# Fitting an antibody to IbaG, swap by swap

The starting design is an antibody Fv, a pair of heavy and light variable domains, set against the acid stress protein IbaG from *Buchnera aphidicola*. All the structures and binding effects described here are predicted by computer rather than measured in a lab.

Target sequence: MKLLHTEIKNILKNKLLLKEIIIKGFEKNIEIIAIGQIFLNLKQVQRQKIIYAPLMKYFENNDIHSICIEAYTLKEWSKIQKKM

Starting design: VH: EVQLQQSGPELVQPGASVKISCKTSGYNFVVYGMHWVKQSHGKSLEWIGGIYPFDGRTSYKQSFKDKATLTVDKSSSTAYMELNSLTSEDSAVYYCATGTMEYWGQGTLVTVSA VL: DILLTQSPAILSVSPGERVSFSCRASQSIGTNLHWFQQRINGSPRLLIEYARFLQSGIPSRFSGSGSGTDFTLTINSVESEDIADYYCQQSQRLPLTFGSGTKLEIK

Here is the predicted structure of the unmutated complex.
Amino acid sequence: MKLLHTEIKNILKNKLLLKEIIIKGFEKNIEIIAIGQIFLNLKQVQRQKIIYAPLMKYFENNDIHSICIEAYTLKEWSKIQKKM
Amino acid sequence: EVQLQQSGPELVQPGASVKISCKTSGYNFVVYGMHWVKQSHGKSLEWIGGIYPFDGRTSYKQSFKDKATLTVDKSSSTAYMELNSLTSEDSAVYYCATGTMEYWGQGTLVTVSA
Amino acid sequence: DILLTQSPAILSVSPGERVSFSCRASQSIGTNLHWFQQRINGSPRLLIEYARFLQSGIPSRFSGSGSGTDFTLTINSVESEDIADYYCQQSQRLPLTFGSGTKLEIK
Repeated sequence: MKLLHTEIKNILKNKLLLKEIIIKGFEKNIEIIAIGQIFLNLKQVQRQKIIYAPLMKYFENNDIHSICIEAYTLKEWSKIQKKM
Repeated sequence: EVQLQQSGPELVQPGASVKISCKTSGYNFVVYGMHWVKQSHGKSLEWIGGIYPFDGRTSYKQSFKDKATLTVDKSSSTAYMELNSLTSEDSAVYYCATGTMEYWGQGTLVTVSA
Repeated sequence: DILLTQSPAILSVSPGERVSFSCRASQSIGTNLHWFQQRINGSPRLLIEYARFLQSGIPSRFSGSGSGTDFTLTINSVESEDIADYYCQQSQRLPLTFGSGTKLEIK
């Protein structure tokens, strides 16, 4: 599980300019929180596609069963952390 | 369809500079990074550096920090590499490639005449 | 810098044979190893991403395996169109580095 999380994190870091990536989950059910200004002025569907596209091969080969993606700008993420 | 079209071959004198362009289409240029790679005749590939078009952040192999300058023009989805103070050792084919390196330009031959 | 050592420098095989290309990293790179094909006068072409993921449009006779420091690219049944140079490349750490390549020749 940590190796899969590390692989996913490395893929996203190599392909996208992100401030922070948080990978959670149990076994093949992965949760991703991606934080970056590249999401400015993008709708959630567009943000999801950006993150999901480089990970498609993991679904195709059964390494991942489900993936939940939360994508935030720095400002959005700051607001979420204050409410916690 | 993703396309990376590089500028044509350059024949230049030692000490000159050259600016190679890499015009892209068919993918989100601003979101994904871009790399530049050198291949000298009969030799392996050598990474020069990369750039993220969103904010222009660059990283360079140390040996190229004073040789190459990477820039982008987001409005035209075009990446540029400028090579300065050219010597015969800079004669090579130069490639641009997407941050995934899945798509490559056709290469730009730079020849530095003695 | 992470050194990638490819061996052998030249592989000479007959059509239909199984061939394997070796790439060794000077330190662990996990699965951050990618394979490229370059035909004469052509640009590099990505074959395998992250050690084992076959790229779209690449024939299924190509496969990749390995993790850590030892990686293998395999062509199950070599065809004449596979004549090319083959390079490995790592993305674990900057600077990105390539191996010196293995030339595949067909007898």

Residues are numbered sequentially along each chain, not by an antibody numbering scheme. The heavy chain covers a largely greasy patch of the target: Leu16 and Leu17 in a loop, and Gln37, Ile38 and Ile50 in helices. The light chain makes more polar contacts, with hydrogen bonds to target Asn14 and salt bridges to target Lys15, Lys57 and Asp63.

Each design adds one or more swaps to the current lead, the best design so far, and is compared with it.

## The heavy chain and the leucine loop

The first design combines heavy Y32M with light N32H. Heavy Tyr32 rests on target Leu16, and light Asn32 lies against target Asn10. Predicted affinity is lower, so the starting design stays. The variant cannot be placed reliably on the target, which leaves it unclear whether the lost ring, the new histidine or both are responsible.

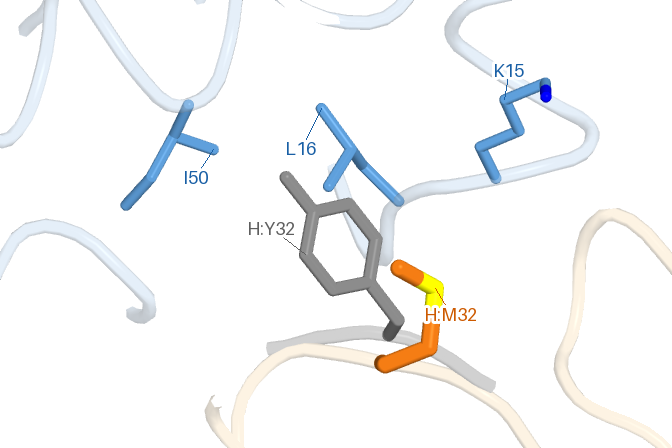
Heavy Y32M laid onto the earlier design's pose near target Lys15, Leu16 and Ile50, with the old side chain gray, the new one orange and the target's residues blue. Here and below, any dashes link polar atoms that lie close in one sampled model; some don't hold up in repeat predictions, and the text doesn't count them.

Heavy Y52F removes the hydroxyl from a CDR-H2 tyrosine that leans on target Leu17. Predicted affinity hardly moves, and the swap is not kept. Phe52 reaches target Leu16 as well as Leu17, suggesting that the ring does the work and the hydroxyl is dispensable.

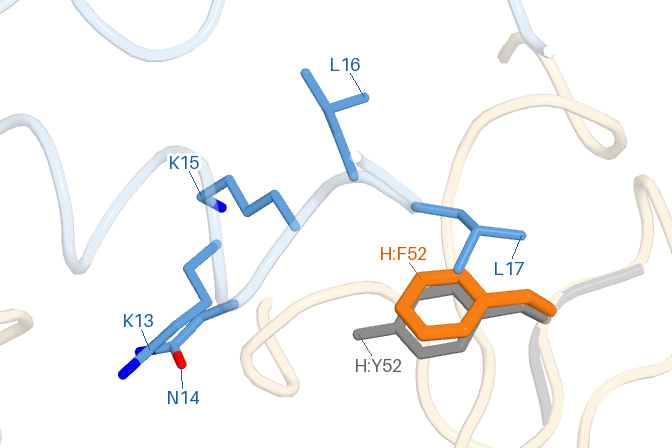
Heavy Y52F beside target residues Lys13 through Leu17.

Next come heavy G33K and heavy D55N. Gly33 only grazes target Lys15, and Asp55 only grazes target Leu17. The pair is expected to help, and this design becomes the current lead.

Heavy Lys33 forms a backbone-to-backbone hydrogen bond with target Lys15, while Asn55 stays at the fringe. Heavy Val31 gains contact with target Leu16, and heavy Arg57 loosens from target Leu17. Replacing a flexible glycine may steady CDR-H1 for the backbone bond, though the two swaps share the credit.

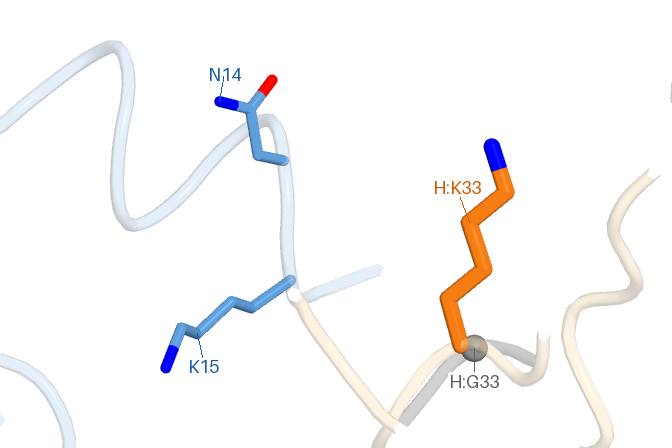
Heavy G33K with target Asn14 and Lys15.

Heavy Y52N and light E49K alter the ring on target Leu17 and the framework glutamate that pairs with target Lys15 and Lys57. Predicted affinity is far lower, no dependable binding arrangement emerges, and both are dropped. Either could be costly: asparagine offers a leucine little nonpolar surface, and the new lysine would face two positive charges.

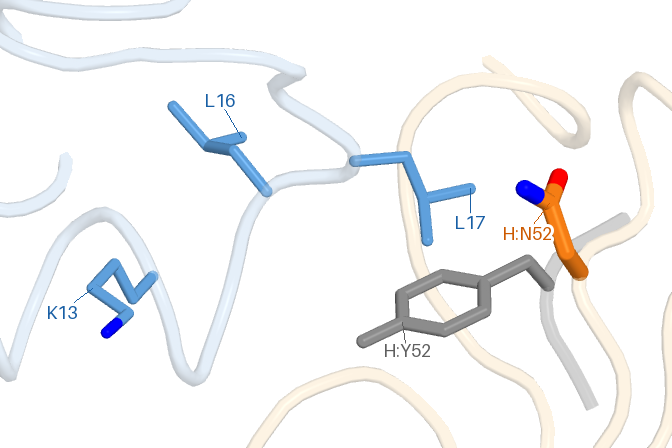
Heavy Y52N near target Lys13, Leu16 and Leu17.

## Both chains along the helix and loop

Heavy R57E reverses a charge that now just brushes target Leu17, and light N32S shortens the residue against target Asn10. The design is predicted to bind about as well as the current lead, which stays.

Heavy Glu57 remains peripheral, and light Ser32 makes only slight contact with target Asn10. Light Phe53 picks up target Asp63, and light Ser91 adds a backbone hydrogen bond to target Asn14. These small gains and losses may cancel.

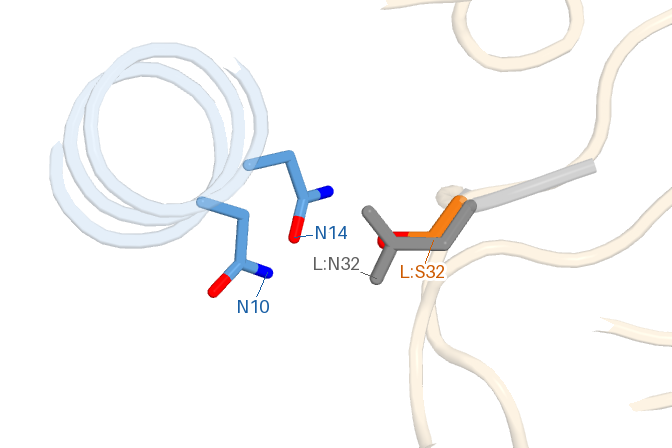
Light N32S beside target Asn10 and Asn14.

Four swaps arrive together: heavy K33Q and light N32Y, F53W and Q92N. Heavy Lys33 holds the backbone bond to target Lys15, light Asn32 and Gln92 sit by target Asn10, and light Phe53 lies across target Lys57, Tyr58 and Asn61. The set is expected to hurt badly and is discarded. With no trustworthy structure, crowding by the two enlarged side chains is only one possible cause.

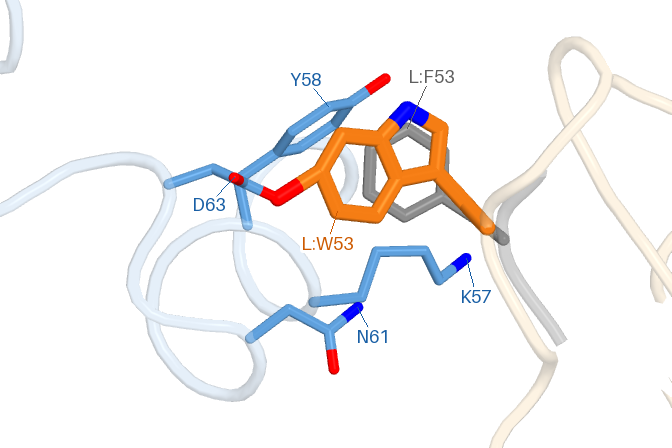
Light F53W among target Lys57, Tyr58, Asn61 and Asp63.

Another design combines heavy Y52F, R57E and T100D with light E49D. Heavy Tyr52 rests on target Leu17, which Arg57 hardly reaches. Heavy Thr100 hydrogen-bonds to target Lys15, and light Glu49 bridges target Lys15 and Lys57. Predicted affinity is higher, and all four swaps pass into the current lead.

Heavy Phe52 covers both target leucines, and heavy Phe54 and Asn55 close in on Leu17. Heavy Asp100 lies against target Lys15, the shorter light Asp49 pairs with target Lys57 alone, and light Thr31 meets target Glu7. Tighter packing and an acid beside each lysine are plausible reasons, but no single swap can claim the gain.

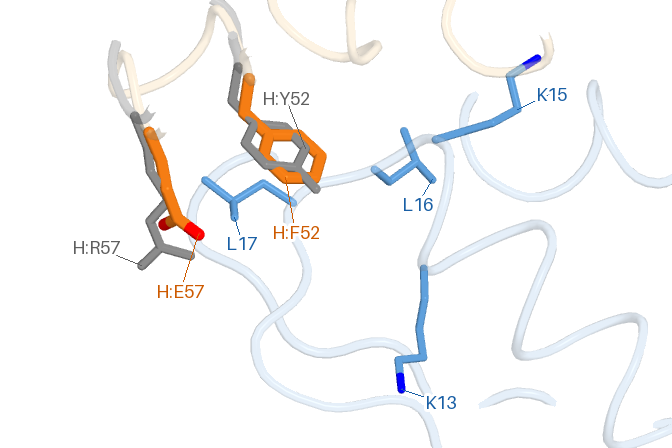
Heavy Y52F and R57E near target Lys13, Lys15, Leu16 and Leu17.

## CDR-H2 and its neighbors

Heavy F54I replaces the ring that spans target Leu17, Gln37 and Ile38 with a branched side chain. Predicted affinity is essentially unchanged, so Phe54 stays. Ile54 keeps target Leu17 and Ile38 but lets go of Gln37. Heavy Asn55 also leaves Leu17, and heavy Tyr32 and light Ser91 each lose a hydrogen bond. Covering the two greasy residues appears to be enough here.

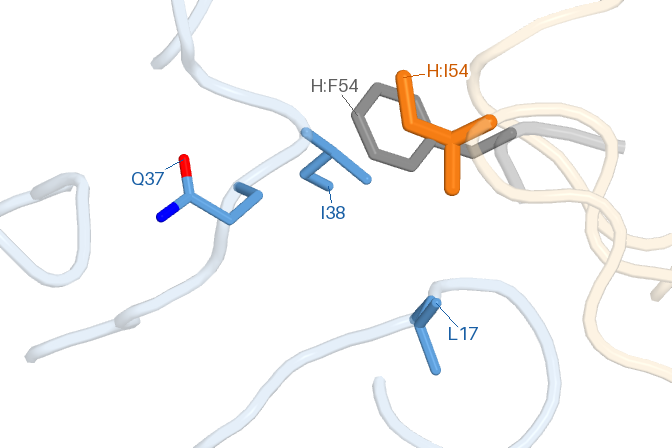
Heavy F54I with target Leu17, Gln37 and Ile38.

Next door, heavy N55W puts a large ring in place of an asparagine that sits against target Leu17. The swap is expected to hurt and is left behind. Trp55 contacts target Gln37 instead, and heavy Phe54 loses Leu17 too. Light Thr31 leaves target Glu7, and light Ser91 loses its backbone bond to target Asn14. The bulk probably nudges the antibody out of its fit.

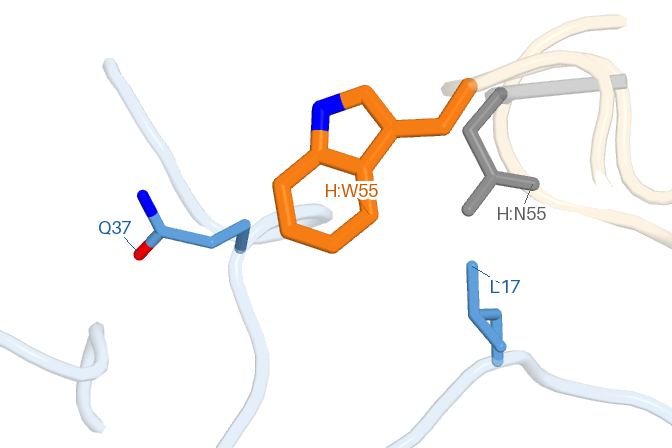
Heavy N55W near target Leu17 and Gln37.

Heavy K33S shortens the CDR-H1 residue whose backbone bonds to target Lys15. Predicted affinity falls sharply, and Lys33 is retained.

Ser33 keeps that bond and even adds one to the backbone of target Asn14, while heavy Phe54 slips off target Leu17. These contacts do not explain so large a drop. The long lysine side chain may support the surrounding loops in a way serine cannot.

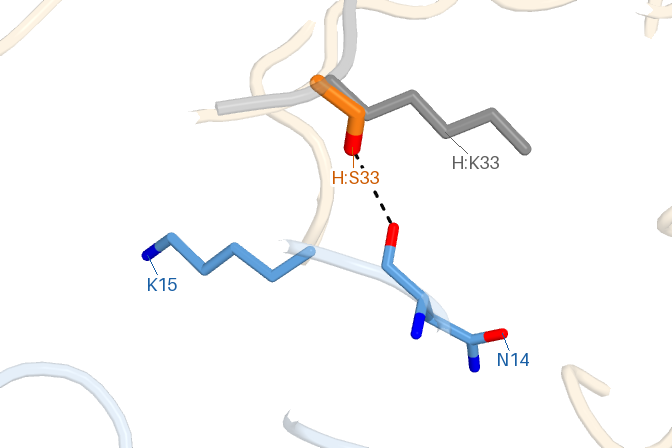
Heavy K33S beside target Asn14 and Lys15.

Heavy F54Y adds a hydroxyl to the ring over target Leu17, Gln37 and Ile38. It makes little difference to predicted affinity, and the current lead stands. Tyr54 hydrogen-bonds to the backbone of target Gln37 and still touches Gln37 and Ile38, but gives up Leu17. The new bond may simply offset the lost packing.

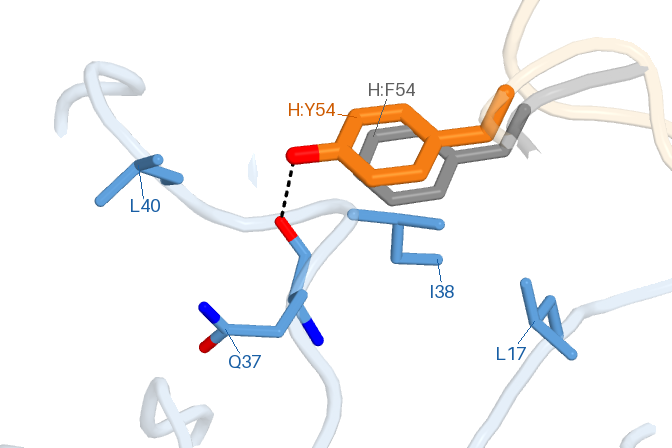
Heavy F54Y with target Leu17, Gln37, Ile38 and Leu40.

Heavy F54L, D100T and E102D are then tried with light D49E. Heavy Phe54 covers the same three target residues, Asp100 sits against target Lys15, Glu102 has no steady partner, and light Asp49 pairs with target Lys57. Predicted affinity is lower, and none is kept.

Heavy Leu54 preserves the ring's contacts, Thr100 still touches target Lys15, and light Glu49 again bridges both lysines. However, heavy Asn55 loses target Leu17, light Thr31 loses target Glu7, and heavy Tyr32 loses its hydrogen bond to the backbone of target Ile50. The extra salt bridge seems not to make up for a looser fit.

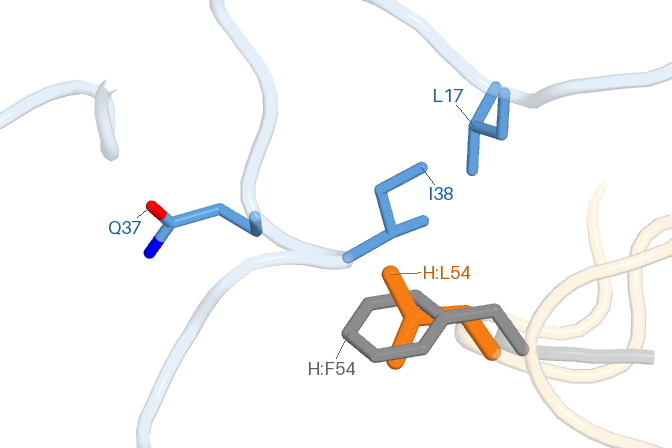
Heavy F54L against target Leu17, Gln37 and Ile38.

## The light chain and the rings around it

Light N32S returns, now alone, at the asparagine lying against target Asn10. This time predicted affinity is higher, and the design becomes the current lead.

Ser32 hydrogen-bonds to target Asn10, and light Tyr50 takes over from Thr31 in packing against target Glu7. The smaller residue may let the light chain settle against this helix. The same swap made no such bond when paired with heavy R57E earlier, so its value seems to depend on its surroundings.

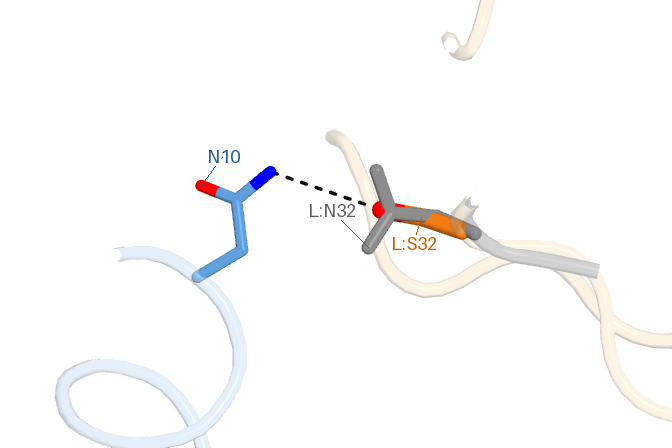
Light N32S next to target Asn10.

Heavy Y32R, F54Y and E57V come with light S32Y. Heavy Tyr32 lies on target Lys15 and Leu16, Phe54 spans target Leu17, Gln37 and Ile38, Glu57 skims Leu17, and light Ser32 bonds to target Asn10. The design is expected to bind much more weakly, has no reliable modelled position, and is set aside. Heavy F54Y was harmless alone, so likelier suspects are an arginine beside target Lys15 and a bulky ring in the serine's place.

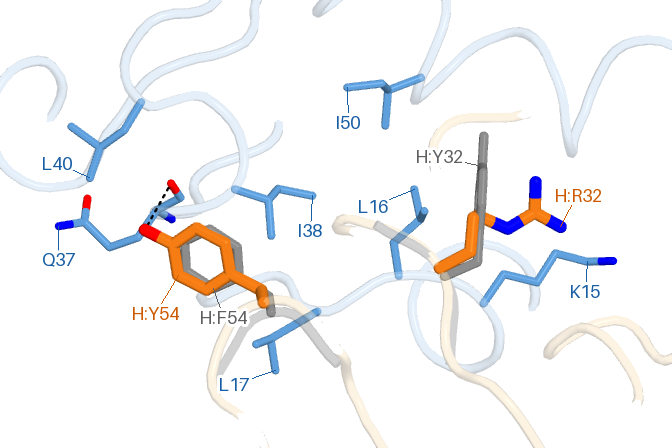
Heavy F54Y and Y32R with target Lys15, Leu16, Leu17, Gln37, Ile38, Leu40 and Ile50.

The next design carries heavy G99N and light S32R, D49Y and Y50A. Heavy Gly99 grazes target Asn14. Light Ser32 bonds to target Asn10, Asp49 pairs with target Lys57, and Tyr50 covers target Glu7 and Ile11. Predicted affinity plunges, and the current lead stays. The complex is too uncertain to read, but giving up a hydrogen bond, a salt bridge and a packed ring at once could well explain it.

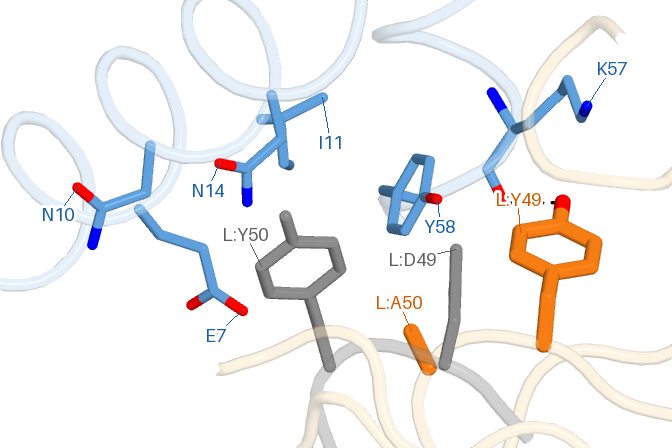
Light Y50A and D49Y near target Glu7, Asn10, Ile11, Asn14, Lys57 and Tyr58.

Heavy Y32F, F52W and F54Y change the three rings around target Lys15, Leu16 and Leu17, while light S91Y replaces a serine that bonds to target Asn14 through both side chain and backbone. These swaps are expected to hurt severely and are not carried forward. No convincing complex forms in the prediction. Heavy Trp52 or light Tyr91 may be too large, though neither is tested alone.

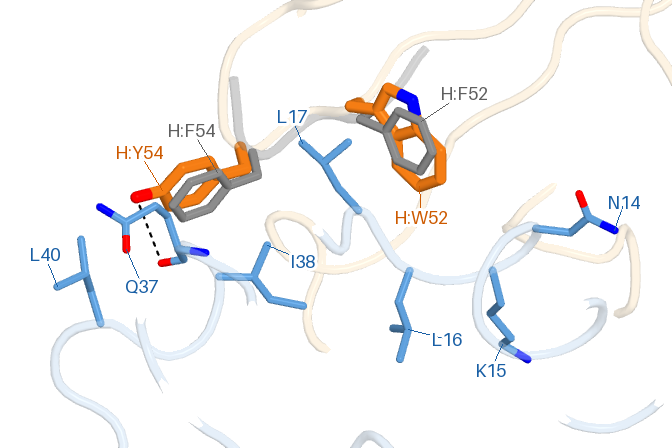
Heavy F52W and F54Y with target Asn14 through Leu17, Gln37, Ile38 and Leu40.

## The charged contacts

Light R52K and F53Y are conservative swaps in CDR-L2. Arg52 forms salt bridges with target Glu7 and Asp63, and Phe53 rests on target Lys57, Tyr58 and Asn61. Predicted affinity is lower, so both original residues stay.

Light Lys52 makes neither bridge. Tyr53 hydrogen-bonds to target Glu7 but keeps only Tyr58 of its former partners. A few contacts appear elsewhere, while heavy Phe54 and Asn55 lose target Leu17 and light Tyr50 loses target Glu7. Arginine's broad charged group can probably span two acids where lysine's single amine cannot, although the tyrosine may share the blame.

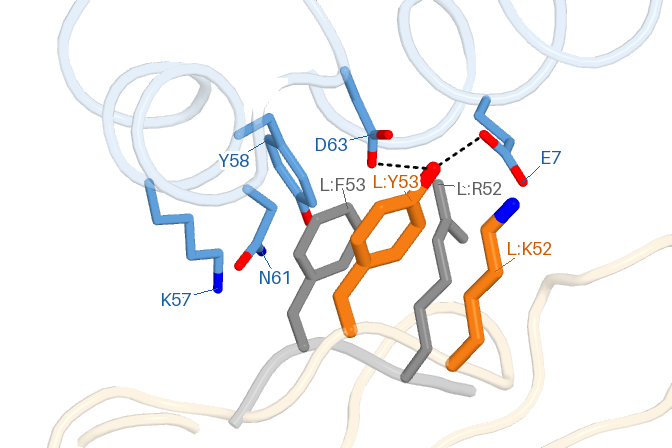
Light F53Y and R52K with target Glu7, Lys57, Tyr58, Asn61 and Asp63.

Heavy D100I removes an acid that, in the current lead, forms a salt bridge with target Lys15. Predicted affinity holds roughly level, and Asp100 is kept. Ile100 only skims target Lys15 and Lys57, but heavy Glu102 takes up the bridge to Lys15, which likely cushions the loss. Light Tyr50 also replaces Gln92 as a hydrogen-bond partner of target Asn10.

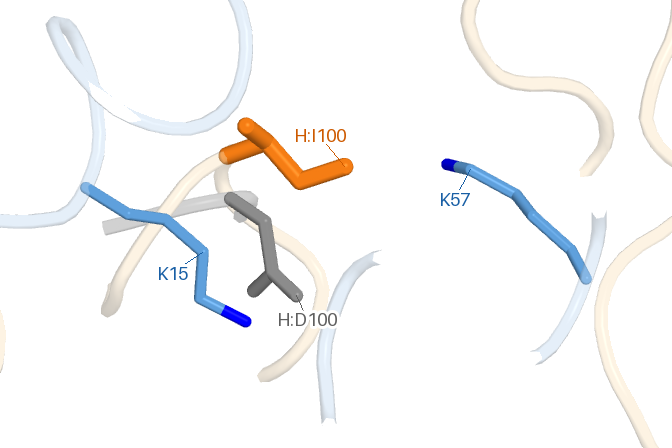
Heavy D100I near target Lys15 and Lys57.

## The whole interface

The best design overall is the one made by light N32S alone. It carries heavy G33K, Y52F, D55N, R57E and T100D, plus light N32S and E49D. Its predicted affinity is far higher than that of the starting design, though the modelled interface is only moderately certain.

Final design: VH: EVQLQQSGPELVQPGASVKISCKTSGYNFVVYKMHWVKQSHGKSLEWIGGIFPFNGETSYKQSFKDKATLTVDKSSSTAYMELNSLTSEDSAVYYCATGDMEYWGQGTLVTVSA VL: DILLTQSPAILSVSPGERVSFSCRASQSIGTSLHWFQQRINGSPRLLIDYARFLQSGIPSRFSGSGSGTDFTLTINSVESEDIADYYCQQSQRLPLTFGSGTKLEIK

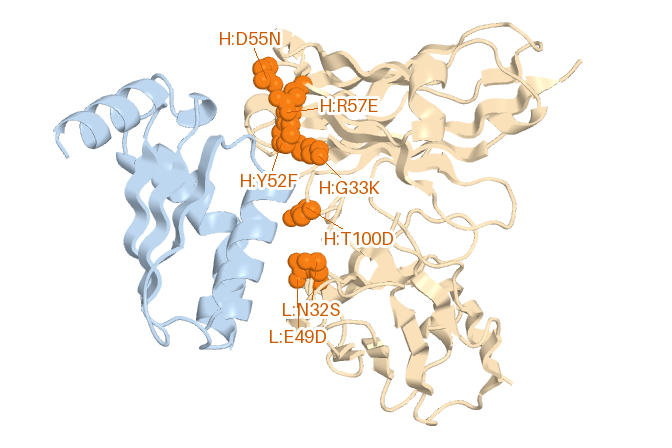
The final complex, with the target pale blue, the binder pale orange and the side chains that differ from the start shown as orange spheres.

## What IbaG wants from a binder

The predictions favor nonpolar cover for target Leu16, Leu17 and Ile38, supplied by rings at heavy 32, 52 and 54. Heavy 52 takes phenylalanine or tyrosine, and heavy 54 takes either of those or isoleucine. Heavy 33 bonds to target Lys15 through its backbone, yet strongly prefers lysine to serine.

They also favor matched charges: an acid at light 49 for target Lys57, an acid within reach of target Lys15, which heavy 100 or 102 can provide, and arginine at light 52 for target Glu7 and Asp63. Along the helix bearing target Asn10 and Asn14, serines at light 32 and 91 supply hydrogen bonds, while light Tyr50 covers Ile11. Light Phe53 covers target Lys57, Tyr58 and Asn61.

The clearest swaps to avoid are serine at heavy 33 and tryptophan at heavy 55. Bulky residues at light 32 or 91, loss of the ring at heavy 32 or 52, and loss of the acid at light 49 also look unfavorable, though each appears only alongside other swaps. An extra hydrogen bond or salt bridge does not by itself raise predicted affinity, so the packing around it matters too.